The target is zebrafish WD repeat domain-containing protein 83 (wdr83).

Target sequence: MAFPQPRPQAPQLPQHLWRTVDCQQGAVRAVRFNADGNYLLTCGSDKSLKLWSVSRGTLLKTYSGHGYEVLDADGSYDNSQLCSCSSDKTVILWDVASGQVTRKLRGHAGKVNCVQFNEEATVMLSGSIDGTVRCWDTRSRRMEPIQILDESQDGISSLKVSEHELLTGSVDGRVRRYDLRMGQLQVDYIGSPITCVCFSRDGQCTLSSSLDSTVRLLDKSTGEMLGEYSGHVNKGYKLDCCLTDKDTHVLSCSEDGHVYYWDLVEGSLTLKLPVGKAVVQSLSFHPTEPRLLTSMEGRVQVWGAEPEDAAENES

Starting nanobody, numbered sequentially along the chain: QVQLVETGGGLVQPGGSLRLSCTASGFTFSEYWMNWVRQAPGKGLEWLSGISSGGSYTSYADSVKGRFTISRDNAKNTLYLQMNSLQPDDTAVYFCARSGWYGDSHLGYFDYWGQGTQVTVSS

Modelled complex:
């Protein structure tokens, strides 16, 4: 049987609602895939961190121990540990299976906005409104950070770790990239408070969102601006941005209840995904598949590239 | 409970200067963005200036840019507005207002306001 092959189509984009999860955590400040993309974490204004199955949409465990809102979280590569950070000025390391606090780390002078493991989960990195990034040894019983990075002149809003590099975004309008192996620092001046930073999947670019309602793509090695994406609303919230699993599109949350997609190369708006009528606070893109998490108020939604039967979403 | 108290208003001649203060209590001042807003007689609210929690980022309305300077002292829980080259149309009640980096209940960015201080510019 010989049918013509379909012509190449636009990359698959997660635009079809698969699941809605009412998290019962108050506002969900951050939503995150785990490293393999099979689980998701929800950070609640009710002080809880929750772990969910992505495929089933079911709650697996609740982690209680923070004294105020949970602002960010990350899972270790082997799914054995979680880290979280909070308005209570602490970072917590959790054992996934038992739900127990392994360590509760103090030292930040203000709320902690972001946290991530390094790839080996030997270090946690945290960024705070106090303007510092702190590095914590996950294997040591020491309660002091192994390193404090204090170059920022205002709060740290976002950080990401890739291999030996640390990328940070600050309210001071600067994106900073630390080469932890060589001890070098490169600074890119954006000029407006940074809300989110990330690396491209191929590791050649950095992406930043800022309170001037603009997302920018920079060449990592030269600092040259390669793209500028606007039309969304980001004026007063710490909103997430990211790249798709294949680095074809740039995404941003928006205060108008949409997730915006732009073609990476052309810079044109490809999709304005209606999530709801409130601020879309957080998003996370699946590591390897066209699947997106969004949070809006107390609700998390899972989006896929293909439609699902609507009857399966009634639960 | 959150309280914001403005002081430093008064009568000033055209071309004069005035410094407003806003003392904050009931919350961790250094964790919030702060703003100045005014309301002239018979008019709506006009945002004037904002400052980030750490003080490194400031913004101004065009009507006051170059004449007004916002600042904060996080150790004293105090927000300031230095007003230079005042003109009669700067006559208004001046409010300080708190905004969060983010918030699920506040679409206008300002969740708490002071009671205001009167500034009158008149010869």
């Amino acid at each position: 049987m010989a049918f013509p092959q379909p012509r190449p189509q636009a990359p698959q984009l997660p635009q079809h609602l698969w699941r809605t999860v009412d998290c019962q955590q108050g506002a969900v400040r951050a939503v995150r895939f785990n490293a393999d993309g099979n689980y998701l974490l929800t950070c609640g204004s009710d002080k809880s961190l929750k772990l969910w199955s992505v495929s089933r949409g079911t709650l697996l465990k609740t982690y209680s121990g923070h004294g105020y809102e949970v602002l960010d979280a990350d899972g270790s590569y082997d799914n054995s540990q979680l880290c979280s950070c909070s308005s209570d000025k602490t970072v917590i390391l959790w054992d996934v299976a038992s739900g127990q606090v392994t360590r509760k780390l103090r030292g930040h002078a203000g709320k902690v906005n972001c946290v991530q493991f390094n790839e080996e989960a030997t270090v946690m990195l945290s960024g705070s409104i106090d303007g510092t990034v702190r590095c914590w040894d996950t294997r040591s019983r020491r309660m002091e950070p192994i390193q404090i990075l204090d170059e920022s002149q205002d709060g740290i809003s976002s950080l990401k770790v890739s291999e030996h590099e640390l990328l940070t975004g600050s309210v001071d309008g600067r994106v900073r990239r630390y080469d932890l192996r060589m001890g070098q620092l490169q600074v890119d001046y954006i000029g407006s408070p940074i809300t989110c930073v990330c690396f491209s999947r191929d590791g050649q670019c950095t992406l930043s969102s800022s309170l001037d309602s603009t997302v920018r793509l920079l060449d990592k090695s030269t600092g040259e601006m390669l793209g500028e994406y606007s039309g969304h609303v980001n004026k007063g919230y710490k909103l997430d941005c990211c790249l798709t699993d294949k680095d074809t599109h740039v995404l941003s949350c928006s205060e108008d209840g949409h997730v915006y997609y732009w073609d990476l190369v052309e810079g044109s708006l490809t999709l304005k995904l209606p999530v709801g009528k409130a601020v879309v606070q957080s998003l996370s893109f699946h590591p390897t598949e066209p699947r997106l998490l969004t949070s809006m108020e107390g609700r998390v939604q899972v989006w896929g590239a293909e439609p699902e039967d609507a009857a399966e979403n009634e639960s | 409970q959150v309280q914001l108290v403005e002081t430093g208003g008064g009568l000033v001649q055209p071309g004069g200067s005035l410094r407003l203060s806003c003392t904050a209590s009931g919350f961790t001042f250094s964790e919030y963005w702060m703003n100045w807003v005014r309301q002239a007689p018979g008019k709506g609210l006009e945002w004037l200036s904002g400052i980030s929690s750490g003080g490194s980022y400031t913004s101004y309305a065009d009507s006051v840019k170059g004449r007004f300077t916002i600042s904060r002292d996080n150790a004293k829980n105090t927000l300031y507005l230095q007003m230079n080259s005042l003109q009669p149309d700067d006559t208004a009640v001046y409010f300080c207002a708190r905004s969060g980096w983010y918030g699920d209940s506040h679409l206008g960015y300002f969740d708490y306001w002071g009671q205001g201080t009167q500034v009158t510019v008149s010869s």

All structures and binding effects here are model predictions, so experiments might show something different.

## Design 1: positions 33, 100 and 103

The binder changes W to M at position 33, G to V at position 100 and G to E at position 103. In CDR1, W33 rests against target V171, P193 and L211. In CDR3, G100 has no steady contact, while the G103 backbone hydrogen-bonds to target Y237.

If these replacements are applied, binding is predicted to drop sharply. The binder cannot be placed reliably, so no new contacts can be read. Losing an aromatic ring or glycine flexibility could be responsible. The starting design stays.

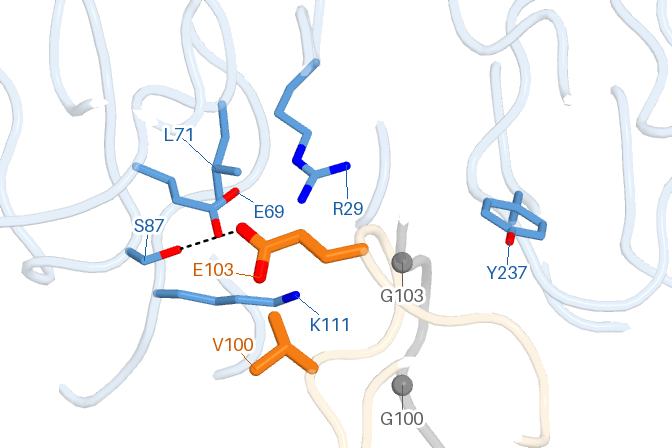
G to E at position 103 and G to V at position 100 (old side chains gray, new orange), with target R29, K111 and Y237 in blue. Each close-up shows one of several predicted models, with close polar atoms joined by dashes; the description keeps to bonds found in a majority of the models.

## Design 2: positions 52, 101 and 102

The replacements are S to R at position 52, W to D at position 101 and Y to W at position 102. S52, in CDR2, hydrogen-bonds to target D154. W101 lies against target V171, L211 and K238, and Y102 against target Y237.

This combination strongly disfavors predicted binding and is dropped. No dependable pose emerges. Arginine may crowd a site suited to serine, or aspartate may sit poorly on nonpolar surface.

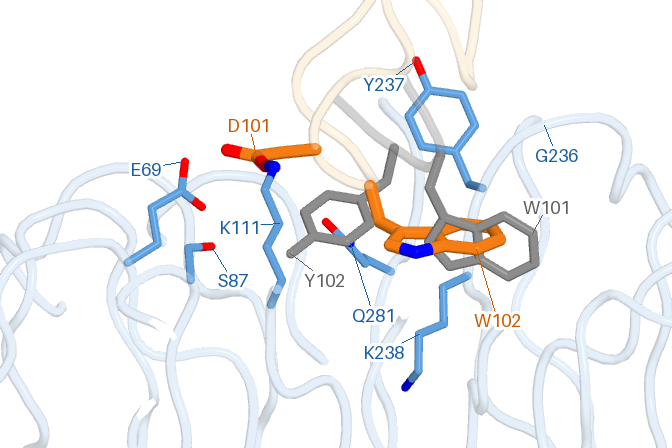
Y to W at position 102 and W to D at position 101, with target K111, Y237 and K238.

## Design 3: positions 31, 100 and 101

This design changes E to T at position 31, G to E at position 100 and W to I at position 101. E31, in CDR1, touches target K111 and I129 and hydrogen-bonds to the K111 backbone. G100 lacks a steady partner, and W101 meets target V171, L211 and K238.

The modelled interaction gains strength, making this the best design so far. The pose shifts: T31 meets target A109, G110 and D130, and the E100 backbone hydrogen-bonds to target K111, which I101 only grazes. Binder W33 leaves target P193 and L211. The new seating may suit the surface around K111, but no single replacement can be credited.

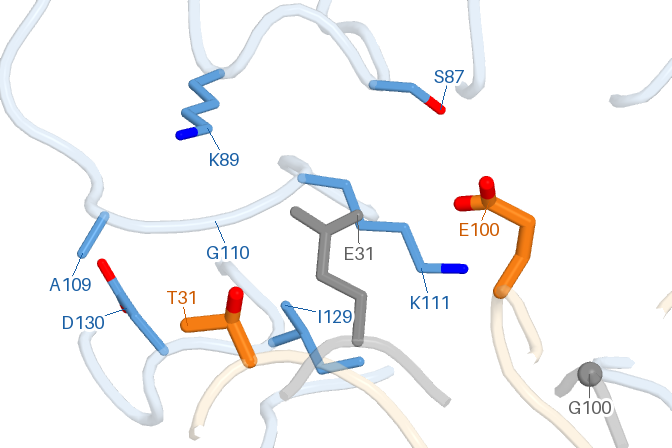
E to T at position 31 and G to E at position 100, with target A109, G110, K111 and D130.

## Design 4: positions 56 and 103

Next come S to T at position 56 and G to W at position 103. S56, in CDR2, hydrogen-bonds to target D154 and touches target D172. G103 now has no steady contact.

The pair probably leaves the binder holding the target more tightly, the model predicts, and both are carried forward. T56 keeps serine's contacts and adds target Q153. W103 spreads across target S157, V171, T195, Y237 and K238. Covering this partly nonpolar patch with a large ring plausibly helps, though threonine may contribute.

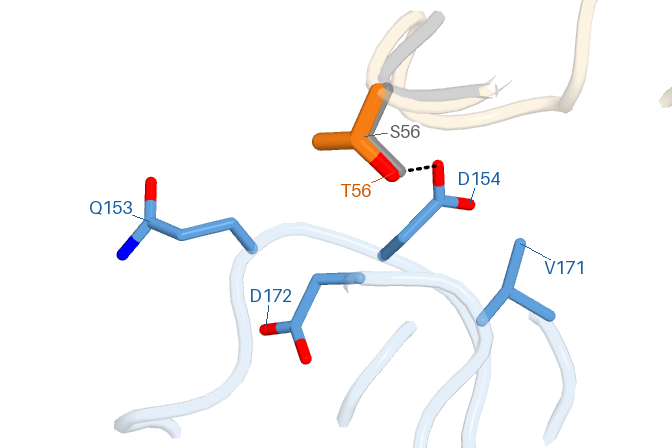
S to T at position 56, with target Q153, D154, V171 and D172.

## Design 5: position 104

The replacement is D to F at position 104 in CDR3, where aspartate forms a salt bridge with target R29.

Modelled with the target, this variant seems no different as a binder, so D104 stays. In a shifted pose, F104 contacts a patch including target V171, P193, L211 and Y237, with a backbone hydrogen bond to Y237. The new packing may only offset the lost salt bridge.

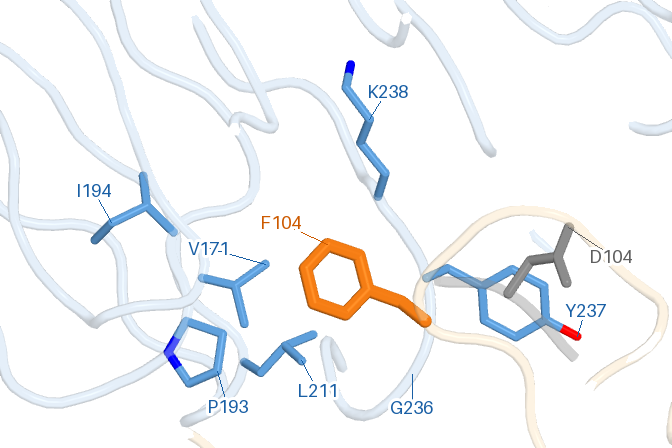
D to F at position 104, with the old binder laid onto the new pose, beside target V171, L211 and Y237.

## Design 6: position 105

Here the change is S to M at position 105, a CDR3 residue that just brushes target Y237.

If it is applied, predicted binding stays flat, and serine is retained. M105 finds no steady partner, probably leaving its longer side chain unused. Contacts gained nearby, including binder Y102 with target I156 and S157, bring no evident benefit.

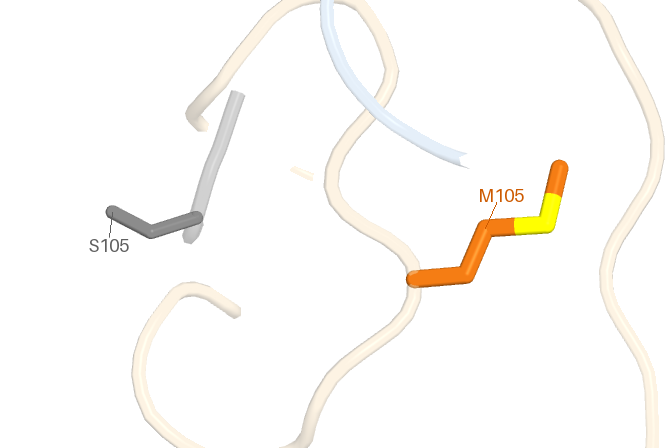
S to M at position 105, with the old binder laid onto the new pose and no target residue close enough to draw.

## Design 7: positions 56, 101 and 103

Starting residues return: T to S at position 56, I to W at position 101 and W to G at position 103. T56 contacts target Q153, D154 and D172, I101 grazes target R29 and E69, and W103 covers the target's V171 patch.

Together they slightly disfavor predicted binding and are not kept. S56 preserves the bonds to target D154, W101 has no steady contact, and G103 only skims target L211, K235 and G236. Losing the ring at 103 is a plausible cost, perhaps softened as binder Y102 reaches target V171.

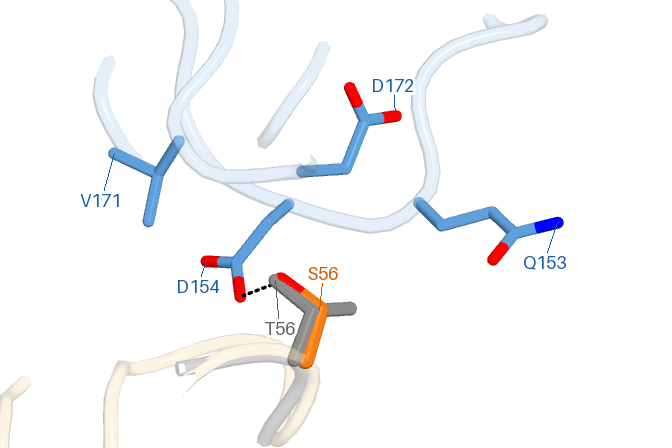
T to S at position 56, with target Q153, D154 and D172.

## Design 8: positions 28 and 100

This design makes T to I at position 28 and E to P at position 100. T28, in CDR1, lightly touches target A109. E100 has no steady contact in the best design so far.

The computed interaction loses strength, and both replacements are discarded. Yet I28 settles against target A109, and the P100 backbone hydrogen-bonds to target K111. These contacts do not explain the loss. Proline may restrict the loop unfavorably.

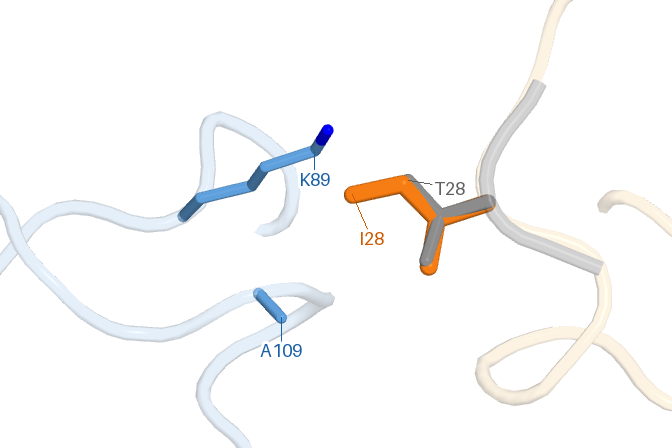
T to I at position 28, with target K89 and A109.

## Design 9: positions 56, 102 and 104

The replacements are T to S at position 56, Y to E at position 102 and D to E at position 104. T56 hydrogen-bonds to target D154, Y102 leans on target K111, and D104 pairs with target R29.

The prediction is that these probably tighten binding, and this becomes the best design so far. E102 forms a salt bridge with target K111 and touches target I129. S56 adds a hydrogen bond to the target's V171 backbone, and E104 trades the R29 bridge for contact with target Y237. Binder E100 regains its backbone bond to K111. Charge pairing with this lysine is a likely contributor, though it is not tested alone.

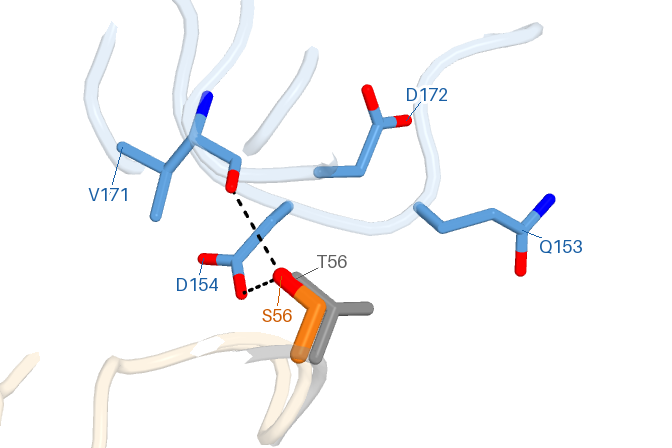
T to S at position 56, with target D154, V171 and D172.

## Design 10: positions 100 and 106

CDR3 receives E to P at position 100 and H to Y at position 106. The E100 backbone bonds to target K111, while H106 has no steady partner.

In the modelled complex, this variant appears to be a weaker binder and is set aside. Y106 reaches target Y237, but P100 makes no steady contact and binder W103 loses target T195. An altered loop shape may outweigh the added aromatic contact.

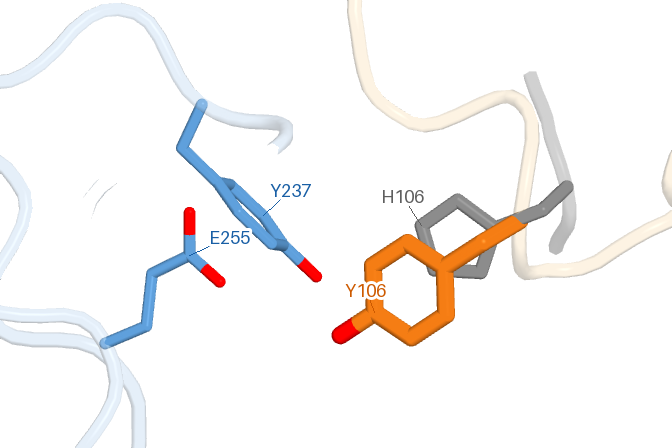
H to Y at position 106, with target Y237 and E255.

## Design 11: position 30

The change is S to R at position 30, a CDR1 site without steady target contact.

With it applied, binding is expected to stay level, so S30 remains. R30 only grazes target A109 and D130. Arginine could pair with that aspartate, but no salt bridge appears, which may be why the charge adds little.

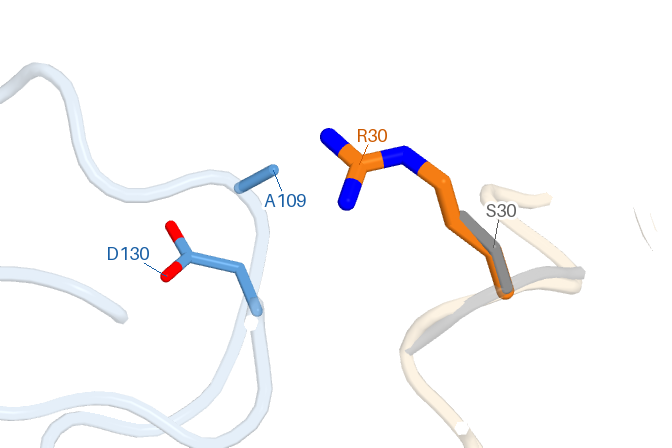
S to R at position 30, with target A109 and D130.

## Design 12: position 105

S to M at position 105 is now tried alongside binder E102 and E104. Here the serine makes no lasting contact.

The replacement has a neutral influence on predicted binding and is not adopted. Methionine also fails to engage the target, suggesting that this side chain lies outside the working interface.

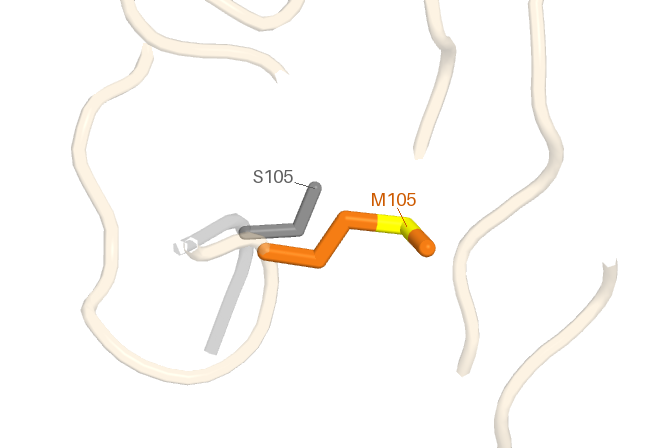
S to M at position 105, with no target residue near enough to draw.

## Design 13: position 100

E to P at position 100 is made alone, replacing a residue whose backbone hydrogen-bonds to target K111.

The predicted interaction loses strength against the best design so far, so E100 stays. P100 merely brushes K111, and binder E104 leaves target Y237. The missing hydrogen bond cannot be the whole reason, since proline makes it in design 8, which also fares worse. A stiffened loop, or the loss of negative charge near K111, would fit every proline variant.

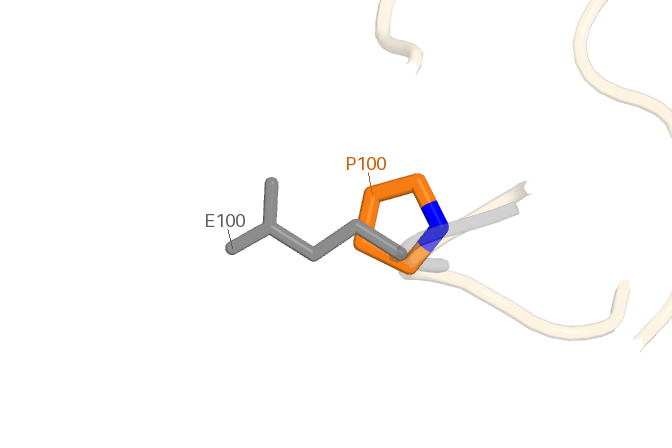
E to P at position 100, with no target residue within drawing range.

## Design 14: positions 56 and 103

The binder changes S to Y at position 56 and W to Q at position 103. S56 hydrogen-bonds to target D154 and V171. W103 covers target S157, V171, T195, L211, Y237 and K238.

The pair probably leaves binding far looser, according to the model, and is rejected. Y56 hydrogen-bonds to target Q153 but keeps only its backbone bond to D154. Q103 touches just target G236, and binder E102 loses its salt bridge with target K111. Both the bulk at 56 and the missing ring at 103 may matter.

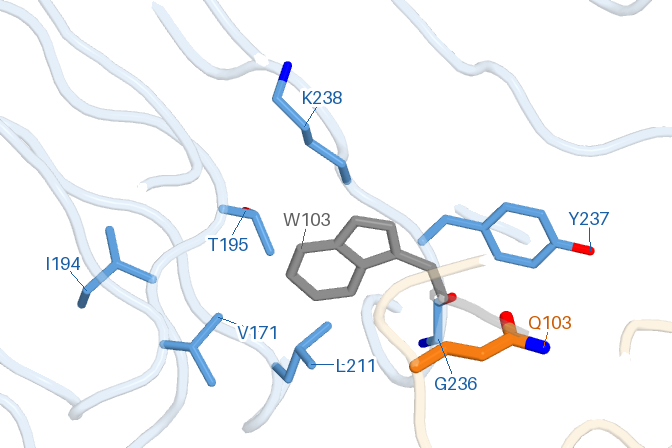
W to Q at position 103, with target V171, T195, L211, G236 and Y237.

## What the predictions favor

Design 9 is the best overall and is predicted to bind far better than the start. It carries T31, E100, I101, E102, W103 and E104, with serine restored at position 56.

Final sequence: QVQLVETGGGLVQPGGSLRLSCTASGFTFSTYWMNWVRQAPGKGLEWLSGISSGGSYTSYADSVKGRFTISRDNAKNTLYLQMNSLQPDDTAVYFCARSEIEWESHLGYFDYWGQGTQVTVSS

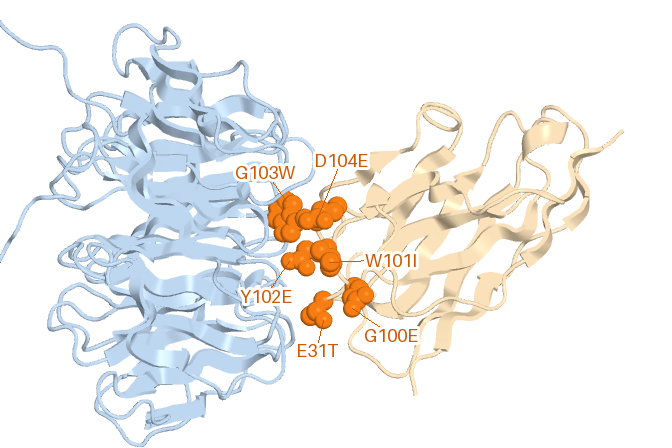
The whole final complex, with the target pale blue, the binder pale orange and side chains that differ from the start as orange spheres.

The predictions favor small residues across binder positions 52 to 56, where serine hydroxyls and backbone groups hydrogen-bond to target D154. Threonine is also tolerated at 56. Near target K111, they favor an acidic side chain at binder position 102 and glutamate at 100, with binder T31 against the neighboring loops. The target patch around V171, L211 and Y237 appears to suit a large aromatic residue at binder position 103, supported by binder W33 and Y57. These preferences are mostly inferred from combined replacements.

The clearest thing to avoid is proline at binder position 100. Combinations that put bulky residues at 52 or 56, or glutamate or glutamine at 103, also fare poorly. Arginine at 30, phenylalanine at 104 and methionine at 105 bring no predicted gain.